# Shaping a minibinder against bacterial dihydrofolate reductase

The target was a bacterial dihydrofolate reductase, the enzyme that reduces dihydrofolate to tetrahydrofolate.

Target sequence: MKISLIAAIGLNNELGFDQKMLCHLPSDLKYFREKTLNKKIVMGRKTYESIGRVLKERVNIILSKSSGFKVDGATVFNDFKSLMSALNKYDEEIMIIGGAKIYSLFMPYAKKLYLTKINSNFQADTFFPEYFDFTKIIFSTVVNDGVYQLNFLEMEKK

The site centred on a target helix bearing P26, L29, K30, F32, R33 and E34. On one side lay H24, D145 and G146. On the other ran the stretch from E49 to R58, which mixed the hydrophobic I51 and L55 with the basic R53, K56 and R58.

The starting binder was a helical protein of 94 residues: MSEEEIERLLEVAKRRARRVILRSEAARRLARSPVGLVILELLERGDEERAQEAVDRLVEDLVERLLRRGRPRSSMEIYEEIMDQVDEILRELR

In silico complex, binder last:
């Protein structure tokens, strides 16, 4: 398996506030769909609830410690060990889409980061984990979206 | 969603829908509907500008219907629903 994390973050690695994503920039929504389409996506329960639906043409995988949590159209795991054991059967890219706790769990296994860096500060109570080892930029492009400037970065470990 | 957020979402969705729908094959699949027939006819005449306007109207009508239906929806949910429908047009029927 190849673990990749995909996230949109502010200047101080802000992810979200009050159980919501910071902002919904259309250019990032387009990028996110393009990078995740036809792949396995892994998320926490709170991220699923923030999105509001199962995402079509992706294999939706949710990590939730609640044993009674079920979602039609998604596979739910209730512990990280069993989730990792299942993912290890695949020889393909697995996209980790959040939130902060899920990113932290998967960061030690990550091979690639897809980061949308928004050139702004946001009020936030959740943050993307430190990614000191990801120093090799393999793709970078800058887009303006309203008042925001976005840098779409793809990064690997050196 | 604010009016500004809706307008920016519409801009991105329209741009993507134009690129997908204005392909001749996609327009032929849309021909099962009145708007699809109009788009196909405009493309066959070489009137790309009016074909683009028709696609924009299609996207606007989709967004209006989604916003009219009840519960609050995130911009990701709206964008994904629009693009699911646009991408469905591209799939072969047979």

It met the target mainly through helices 1 and 4. All structures and binding outcomes here were computed, and none was tested by experiment. At each step, a script made several replacements in the parent, meaning the best design so far. Replacements always refer to the binder.

## Helix 4 and the loop before it

Step 1 combined S74E with D87E, and the variant was predicted to bind worse than the parent. Binder S74, in the loop before helix 4, had hydrogen-bonded to the backbone of target I51, while D87, on that helix, had formed a salt bridge with target R33. The variant could not be placed reliably on the target. A long, charged glutamate may have been a poor substitute for a small serine against the backbone, but neither replacement was tested alone.

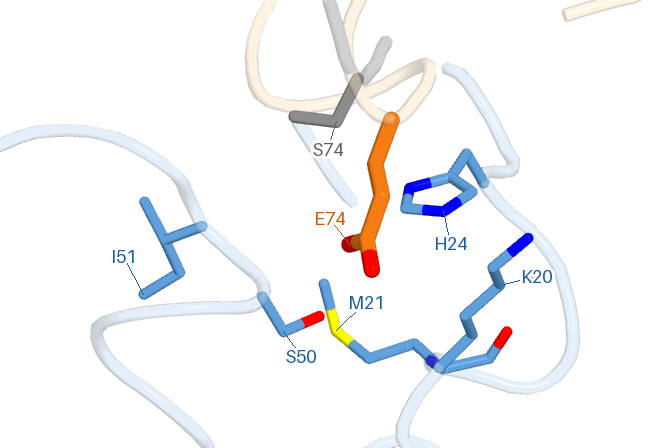
S74E overlaid on the parent's pose near target H24, S50 and I51, with the old side chain gray, the new one orange and target residues blue. The close-ups each come from a single predicted structure, whose polar contacts are dashed; the description keeps to bonds found in a majority of the models.

Step 2 made M76T, Y79A and E80Y in helix 4, and predicted binding was again worse. In the parent, M76 lay against target L29, F32 and I51, Y79 rested on target L29, K30 and R33, and E80 paired with target R33 and R58. No dependable complex emerged, plausibly because the variant gave up both hydrophobic bulk and a complementary charge. The starting design remained the parent.

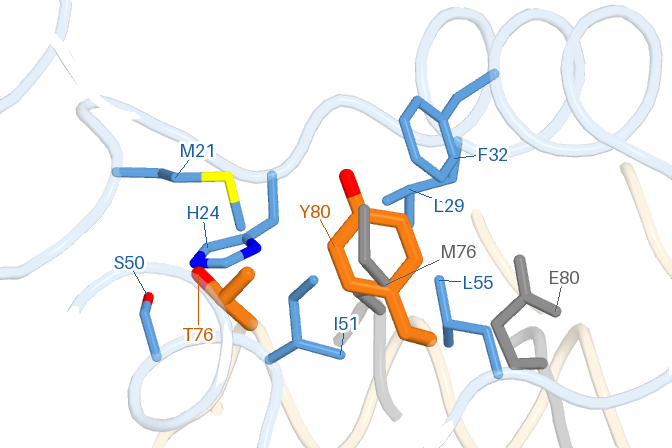
E80Y and M76T superimposed on the parent's pose, with target L29, F32, I51 and L55.

## Where helices 1 and 4 meet the target helix

Step 3 introduced R16E and D87S, giving a design predicted to bind far better. In helix 1, R16 had made no lasting contact, whereas E16 lay against target K30 and formed a salt bridge with it, despite the like charge of target E34 nearby. In helix 4, S87 gave up the aspartate's salt bridge and only grazed target R33 and E57. Turning a positive charge into a negative one beside a lysine seemed the likelier source of the gain, although the effects were not separated. Both replacements were carried forward.

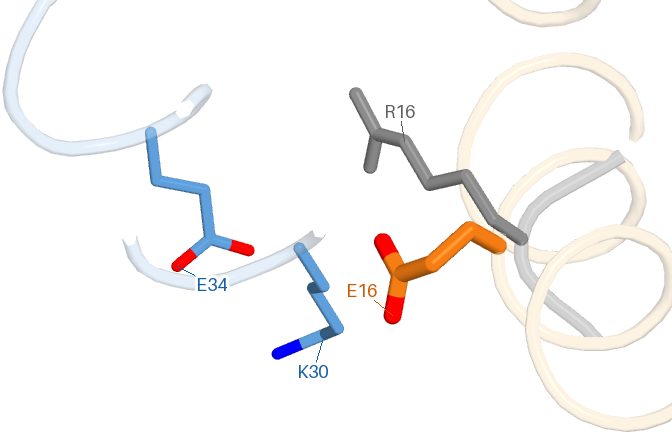
R16E beside target K30 and E34.

Step 4 brought together L9V, R15E and Y79F, and the result was predicted to bind worse than the new parent. Shortening binder residue 9 moved its contact from target P26 to L29. Also in helix 1, E15 merely brushed target K30, where R15 had had no regular partner. Binder F79 kept the tyrosine's neighbours. Altered packing under helix 1 was one possible cause, and none of these replacements was kept.

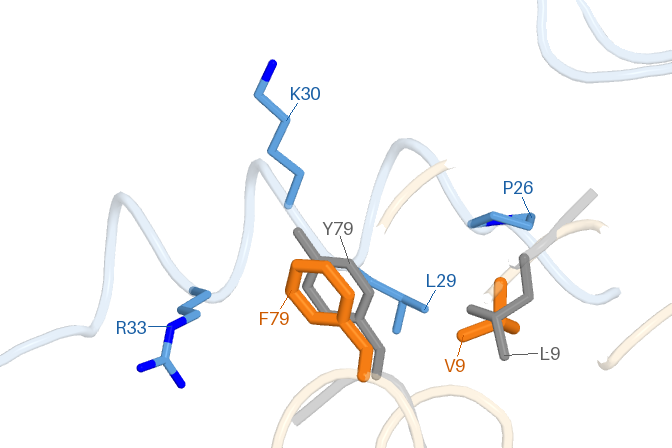
Y79F and L9V with target P26, L29, K30 and R33.

## The edge at target H24 and positions behind the interface

Step 5, comprising L30P, E44R and S75D, was predicted to improve binding. Binder positions 30, in a loop, and 44, in helix 2, had no persistent target contact before or after. At the start of helix 4, S75 had only skimmed target H24 and L29 in this parent, while D75 packed against both and hydrogen-bonded to the histidine. A carboxylate is a good acceptor for a histidine NH, which could explain the gain, though the remote replacements may also have acted through the fold. This variant became the parent.

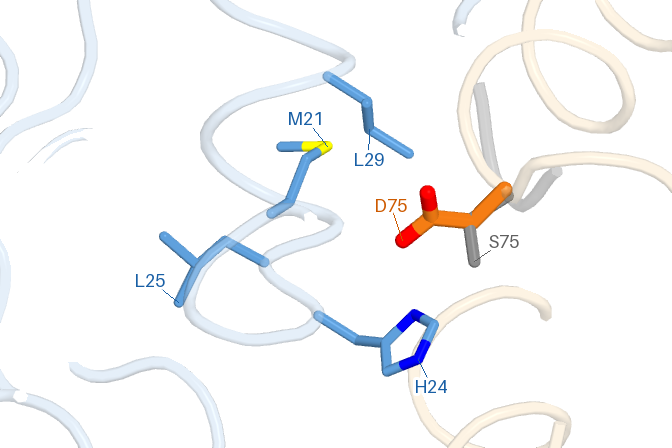
S75D among target M21, H24, L25 and L29.

Step 6 paired L40A with I78F, and this design too was predicted to bind better. Neither position, in helices 2 and 4 respectively, engaged the target in either form. Elsewhere, however, binder M1 and L9 came to rest on target H24, and binder E5 gained a backbone hydrogen bond with it, while D75 lost its contact with target L29. Repacking within the binder may have settled helix 1 against the histidine. Both replacements were retained.

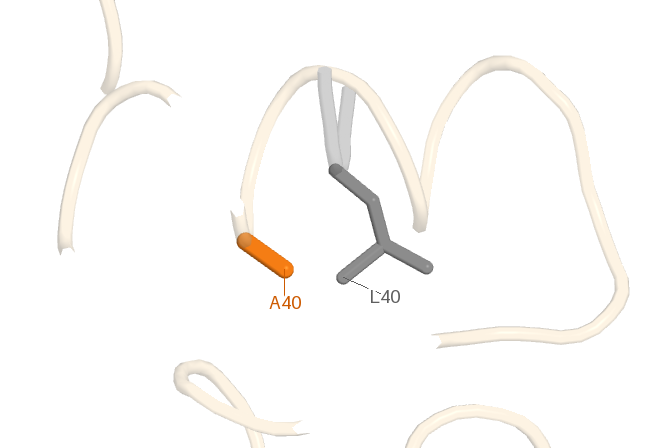
L40A in the binder, with no target residue near enough to be drawn.

## The central face, around target P26, L29 and R33

Step 7 tested L9V, E77A and Y79F, which together were predicted to bind worse and were discarded. Binder A77 still touched target R53, and F79 sat among the same residues as Y79. Binder V9 kept target P26 but exchanged H24 for L29, while M1 and R8 lost contacts with target H24 and R8 also left target G146. New contacts from binder D75 to target L29 and from binder S87 to target E57 apparently did not make up for the loosening of helix 1.

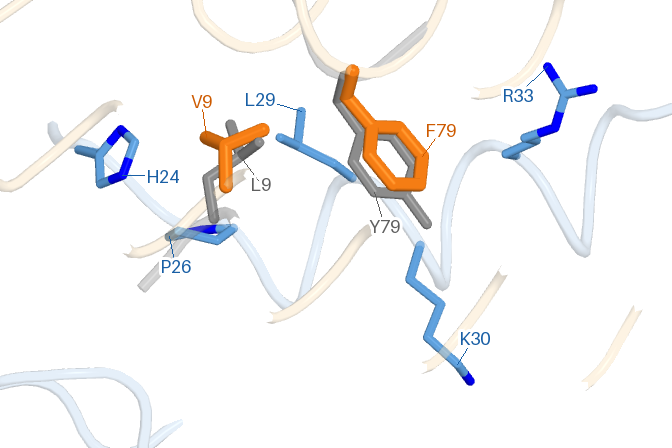
Y79F and L9V facing target H24, P26, L29, K30 and R33.

In step 8, V12F and E80V made predicted binding far worse. In helix 1, F12 touched target P26 and K30 as the valine had. Binder V80 retained target L55 but lost the salt bridges to target R33 and R58, and binder M1 and E5 lost contacts with target H24. A regained salt bridge between binder E16 and target K30 did not rescue the design. Depriving the arginines of their acidic partner was probably costly, although the bulky F12 may also have displaced helix 1.

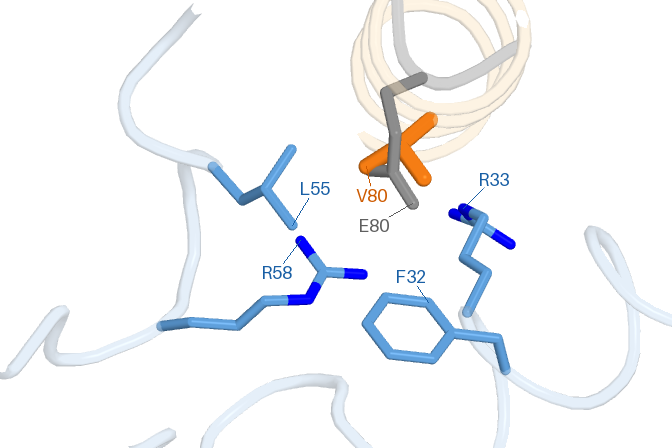
E80V near target F32, R33, L55 and R58.

Step 9 made only E77A and Y79F, and the variant was predicted to bind about as well as the parent, which stayed in place. Binder A77 preserved the contact with target R53, and F79 preserved those with target L29, K30 and R33. In this pairing, the glutamate's charge and the tyrosine's hydroxyl appeared dispensable. Step 7 had differed from this variant only by L9V, so its decline could now be traced to shortening that leucine.

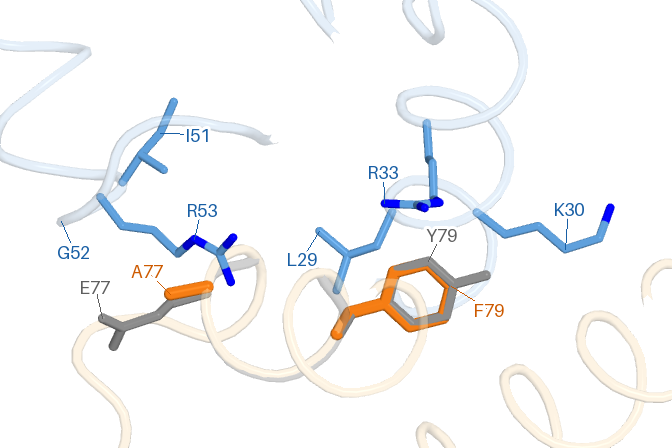
Y79F and E77A with target L29, K30, R33 and R53.

Step 10 joined V12T to Y79F and was predicted to bind worse. Both new side chains kept their predecessors' partners, but binder M1 slipped off target H24 and binder L9 off target P26. Threonine resembles valine in shape while exchanging a methyl for a hydroxyl, which may suit a proline ring poorly. Since Y79F had been tolerated in step 9, suspicion fell mainly on V12T.

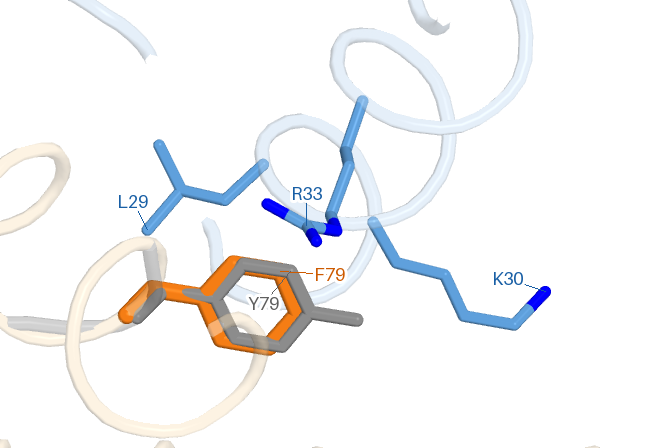
Y79F against target L29, K30 and R33.

With L9R and Y79L, step 11 produced a design predicted to bind far worse. Binder L9 had covered target H24 and P26, and Y79 had lain along the target helix. The variant had no trustworthy placement, so its contacts could not be read. Putting a charge at a hydrophobic position and replacing a flat ring with a branched chain could each have spoiled the fit.

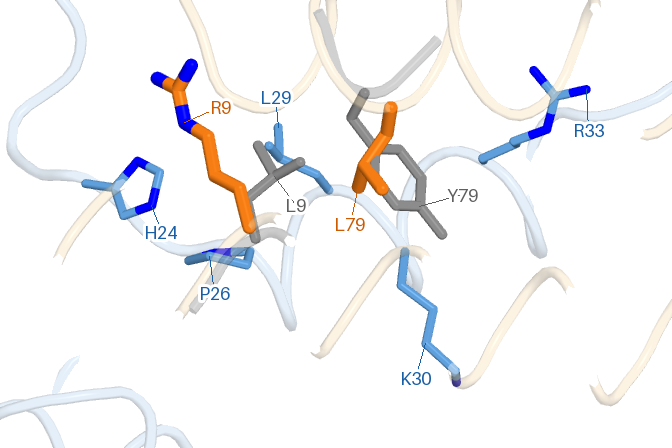
Y79L and L9R overlaid on the parent's pose, beside target H24, P26, L29, K30 and R33.

Step 12 combined M1L, E80Y and E81L, and predicted binding was far worse. In the parent, M1 touched target H24, E80 paired with target R33 and R58, and its helix 4 neighbour E81 paired with target R53. No reliable bound arrangement was found. Removing acids from opposite a cluster of arginines offered a reasonable explanation, though the share of M1L was unknown. The parent was still the design from step 6.

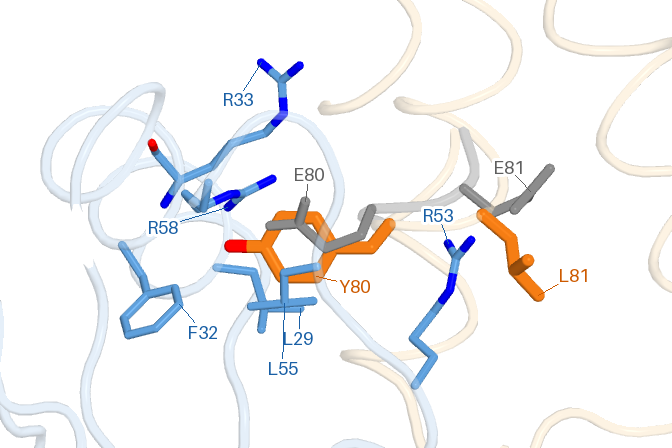
E80Y and E81L near target R33, R53, L55 and R58.

## The flanks at target H24 and G52

Step 13 introduced L9A, V12I and D75Y, and the variant was predicted to bind far worse. Binder A9 no longer reached target H24 or P26, and I12 kept target P26 but lost K30. Binder Y75 still leaned on target H24, without the aspartate's hydrogen bond. The contact from binder M1 and the hydrogen bonds from E5 and R8 to that histidine also disappeared. The network around it thus seemed important, although no single replacement could be blamed.

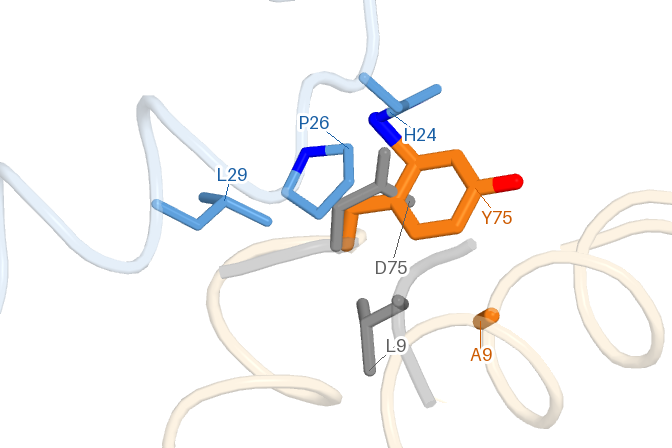
D75Y and L9A around target H24, P26 and L29.

Step 14, with R73H and Y79V, was likewise predicted to bind far worse. Binder R73, in the loop before helix 4, had rested on target G52, and Y79 had spanned target L29, K30 and R33. The variant's position on the target was uncertain. Valine is much smaller than tyrosine and less suited to a helix, and the result agreed with steps 2 and 11, which also removed this ring. Each of those losses, however, came with other replacements.

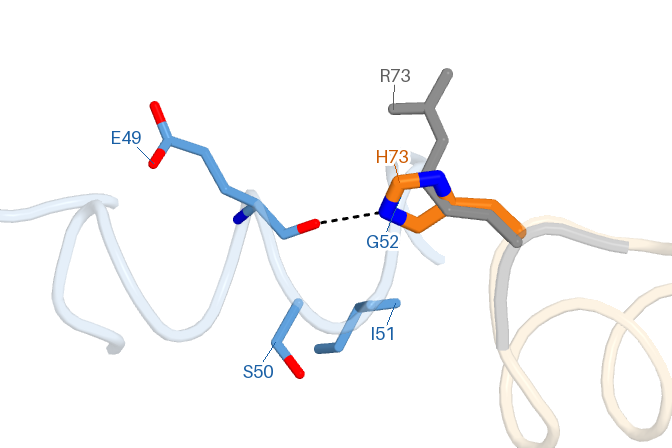
R73H beside target E49, S50, I51 and G52.

## Helix 4 and the target's arginines

Step 15 made L9Q, E77V and E80Y, giving far worse predicted binding. Binder L9 had packed against target H24 and P26, E77 against target R53, and E80 against target R33 and L55. Modelling yielded no credible complex. Glutamine made position 9 polar, while tyrosine could not reproduce the salt bridges of E80. Every variant lacking that glutamate had fared poorly, though it was never replaced alone.

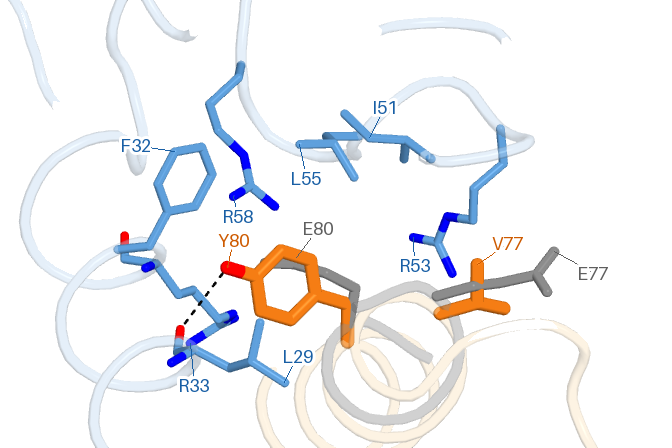
E80Y and E77V with target R33, R53, L55 and R58.

Step 16 paired R73N with M83W, and the design was predicted to bind far worse. Binder N73 made only glancing contact with target S50 and G52, where the arginine had packed against the glycine. In helix 4, W83 touched target R33 as methionine had, but binder D84 switched a salt bridge from target R33 to K56. Binder E16 also regained its bridge to target K30. The large indole may have disturbed the arrangement around R33, or the shorter loop residue may have been costly, as it could have been in step 14.

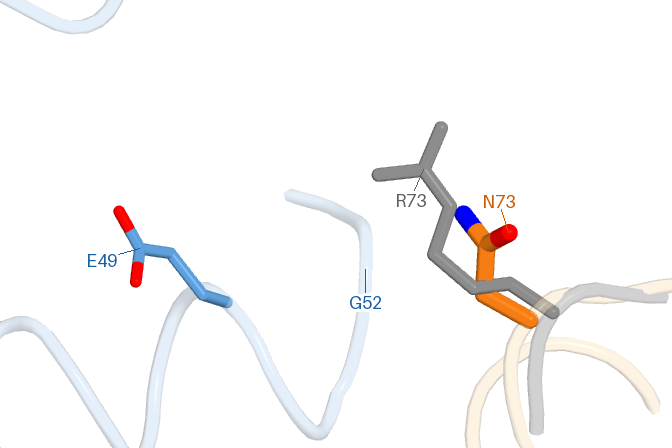
R73N near target E49 and G52.

In step 17, E77Q and Y79F gave a variant predicted to bind worse. Both positions kept their contacts, but binder E81 lost its salt bridge to target R53, and binder M1 left target H24. This design differed from that of step 9 only in having glutamine instead of alanine at position 77. Loss of charge could not explain the difference, because both are neutral. The longer amide may instead have interfered with the neighbouring salt bridge.

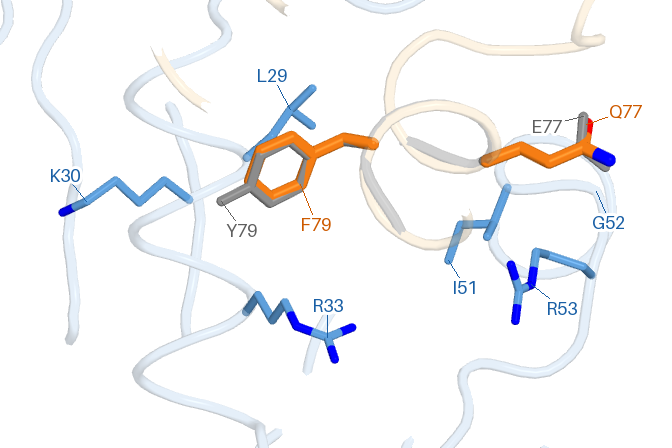
Y79F and E77Q alongside target L29, K30, R33 and R53.

Step 18 introduced M83Y and D84Y, and the result was predicted to bind far worse. Binder M83 had lain against target R33, while D84 had paired with target R33 and R53 and touched K56. The variant found no well-defined seat on the target. Any relief of the repulsion between binder D84 and target E57 was presumably outweighed by lost salt bridges or by crowding from adjacent rings.

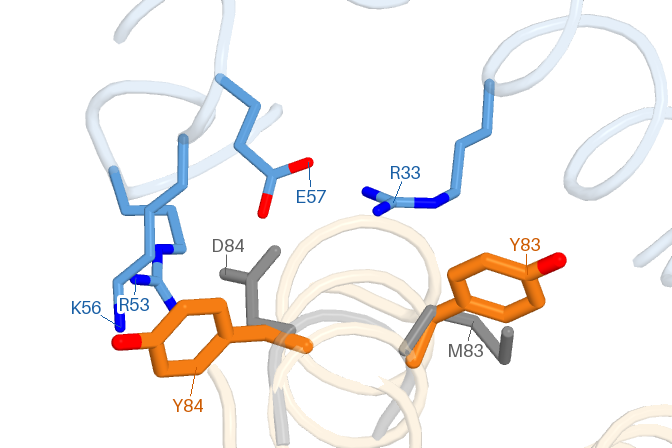
D84Y and M83Y facing target R33, R53, K56 and E57.

## The whole interface

The best design was the one made in step 6, carrying R16E, L30P, L40A, E44R, S75D, I78F and D87S. It was predicted to bind far better than the starting design, and its interface was modelled with confidence.

Final sequence: MSEEEIERLLEVAKREARRVILRSEAARRPARSPVGLVIAELLRRGDEERAQEAVDRLVEDLVERLLRRGRPRSDMEFYEEIMDQVSEILRELR

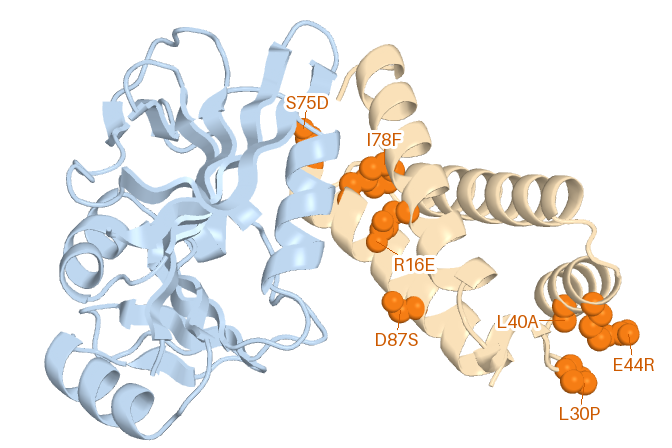
The final complex, with the target pale blue, the binder pale orange and side chains that differ from the start as orange spheres.

The predictions favored a hydrophobic centre bordered by acids. On binder helix 4, this meant M76 against target L29, F32 and I51, an aromatic ring at position 79, and the flexible M83 beside target R33. Binder E80, E81 and D84 supplied negative charge for target R33, R53 and R58. Position 77 accepted alanine alongside F79, but did less well with glutamine.

On binder helix 1, they favored leucine at position 9 and valine at 12 over target P26, with an acid at 16 facing target K30. The best design also surrounded target H24 with binder M1, E5, R8, L9 and D75, and held binder R73 and S74 against target G52 and I51.

The predictions argued against shortening binder L9, removing the ring at 79, replacing the acids at 80, 81 or 84 with nonpolar or aromatic residues, shortening R73, and placing large rings at 12, 75 or 83. Of these warnings, only the one about L9 rested on an isolated comparison, and the others were inferred from replacements made together.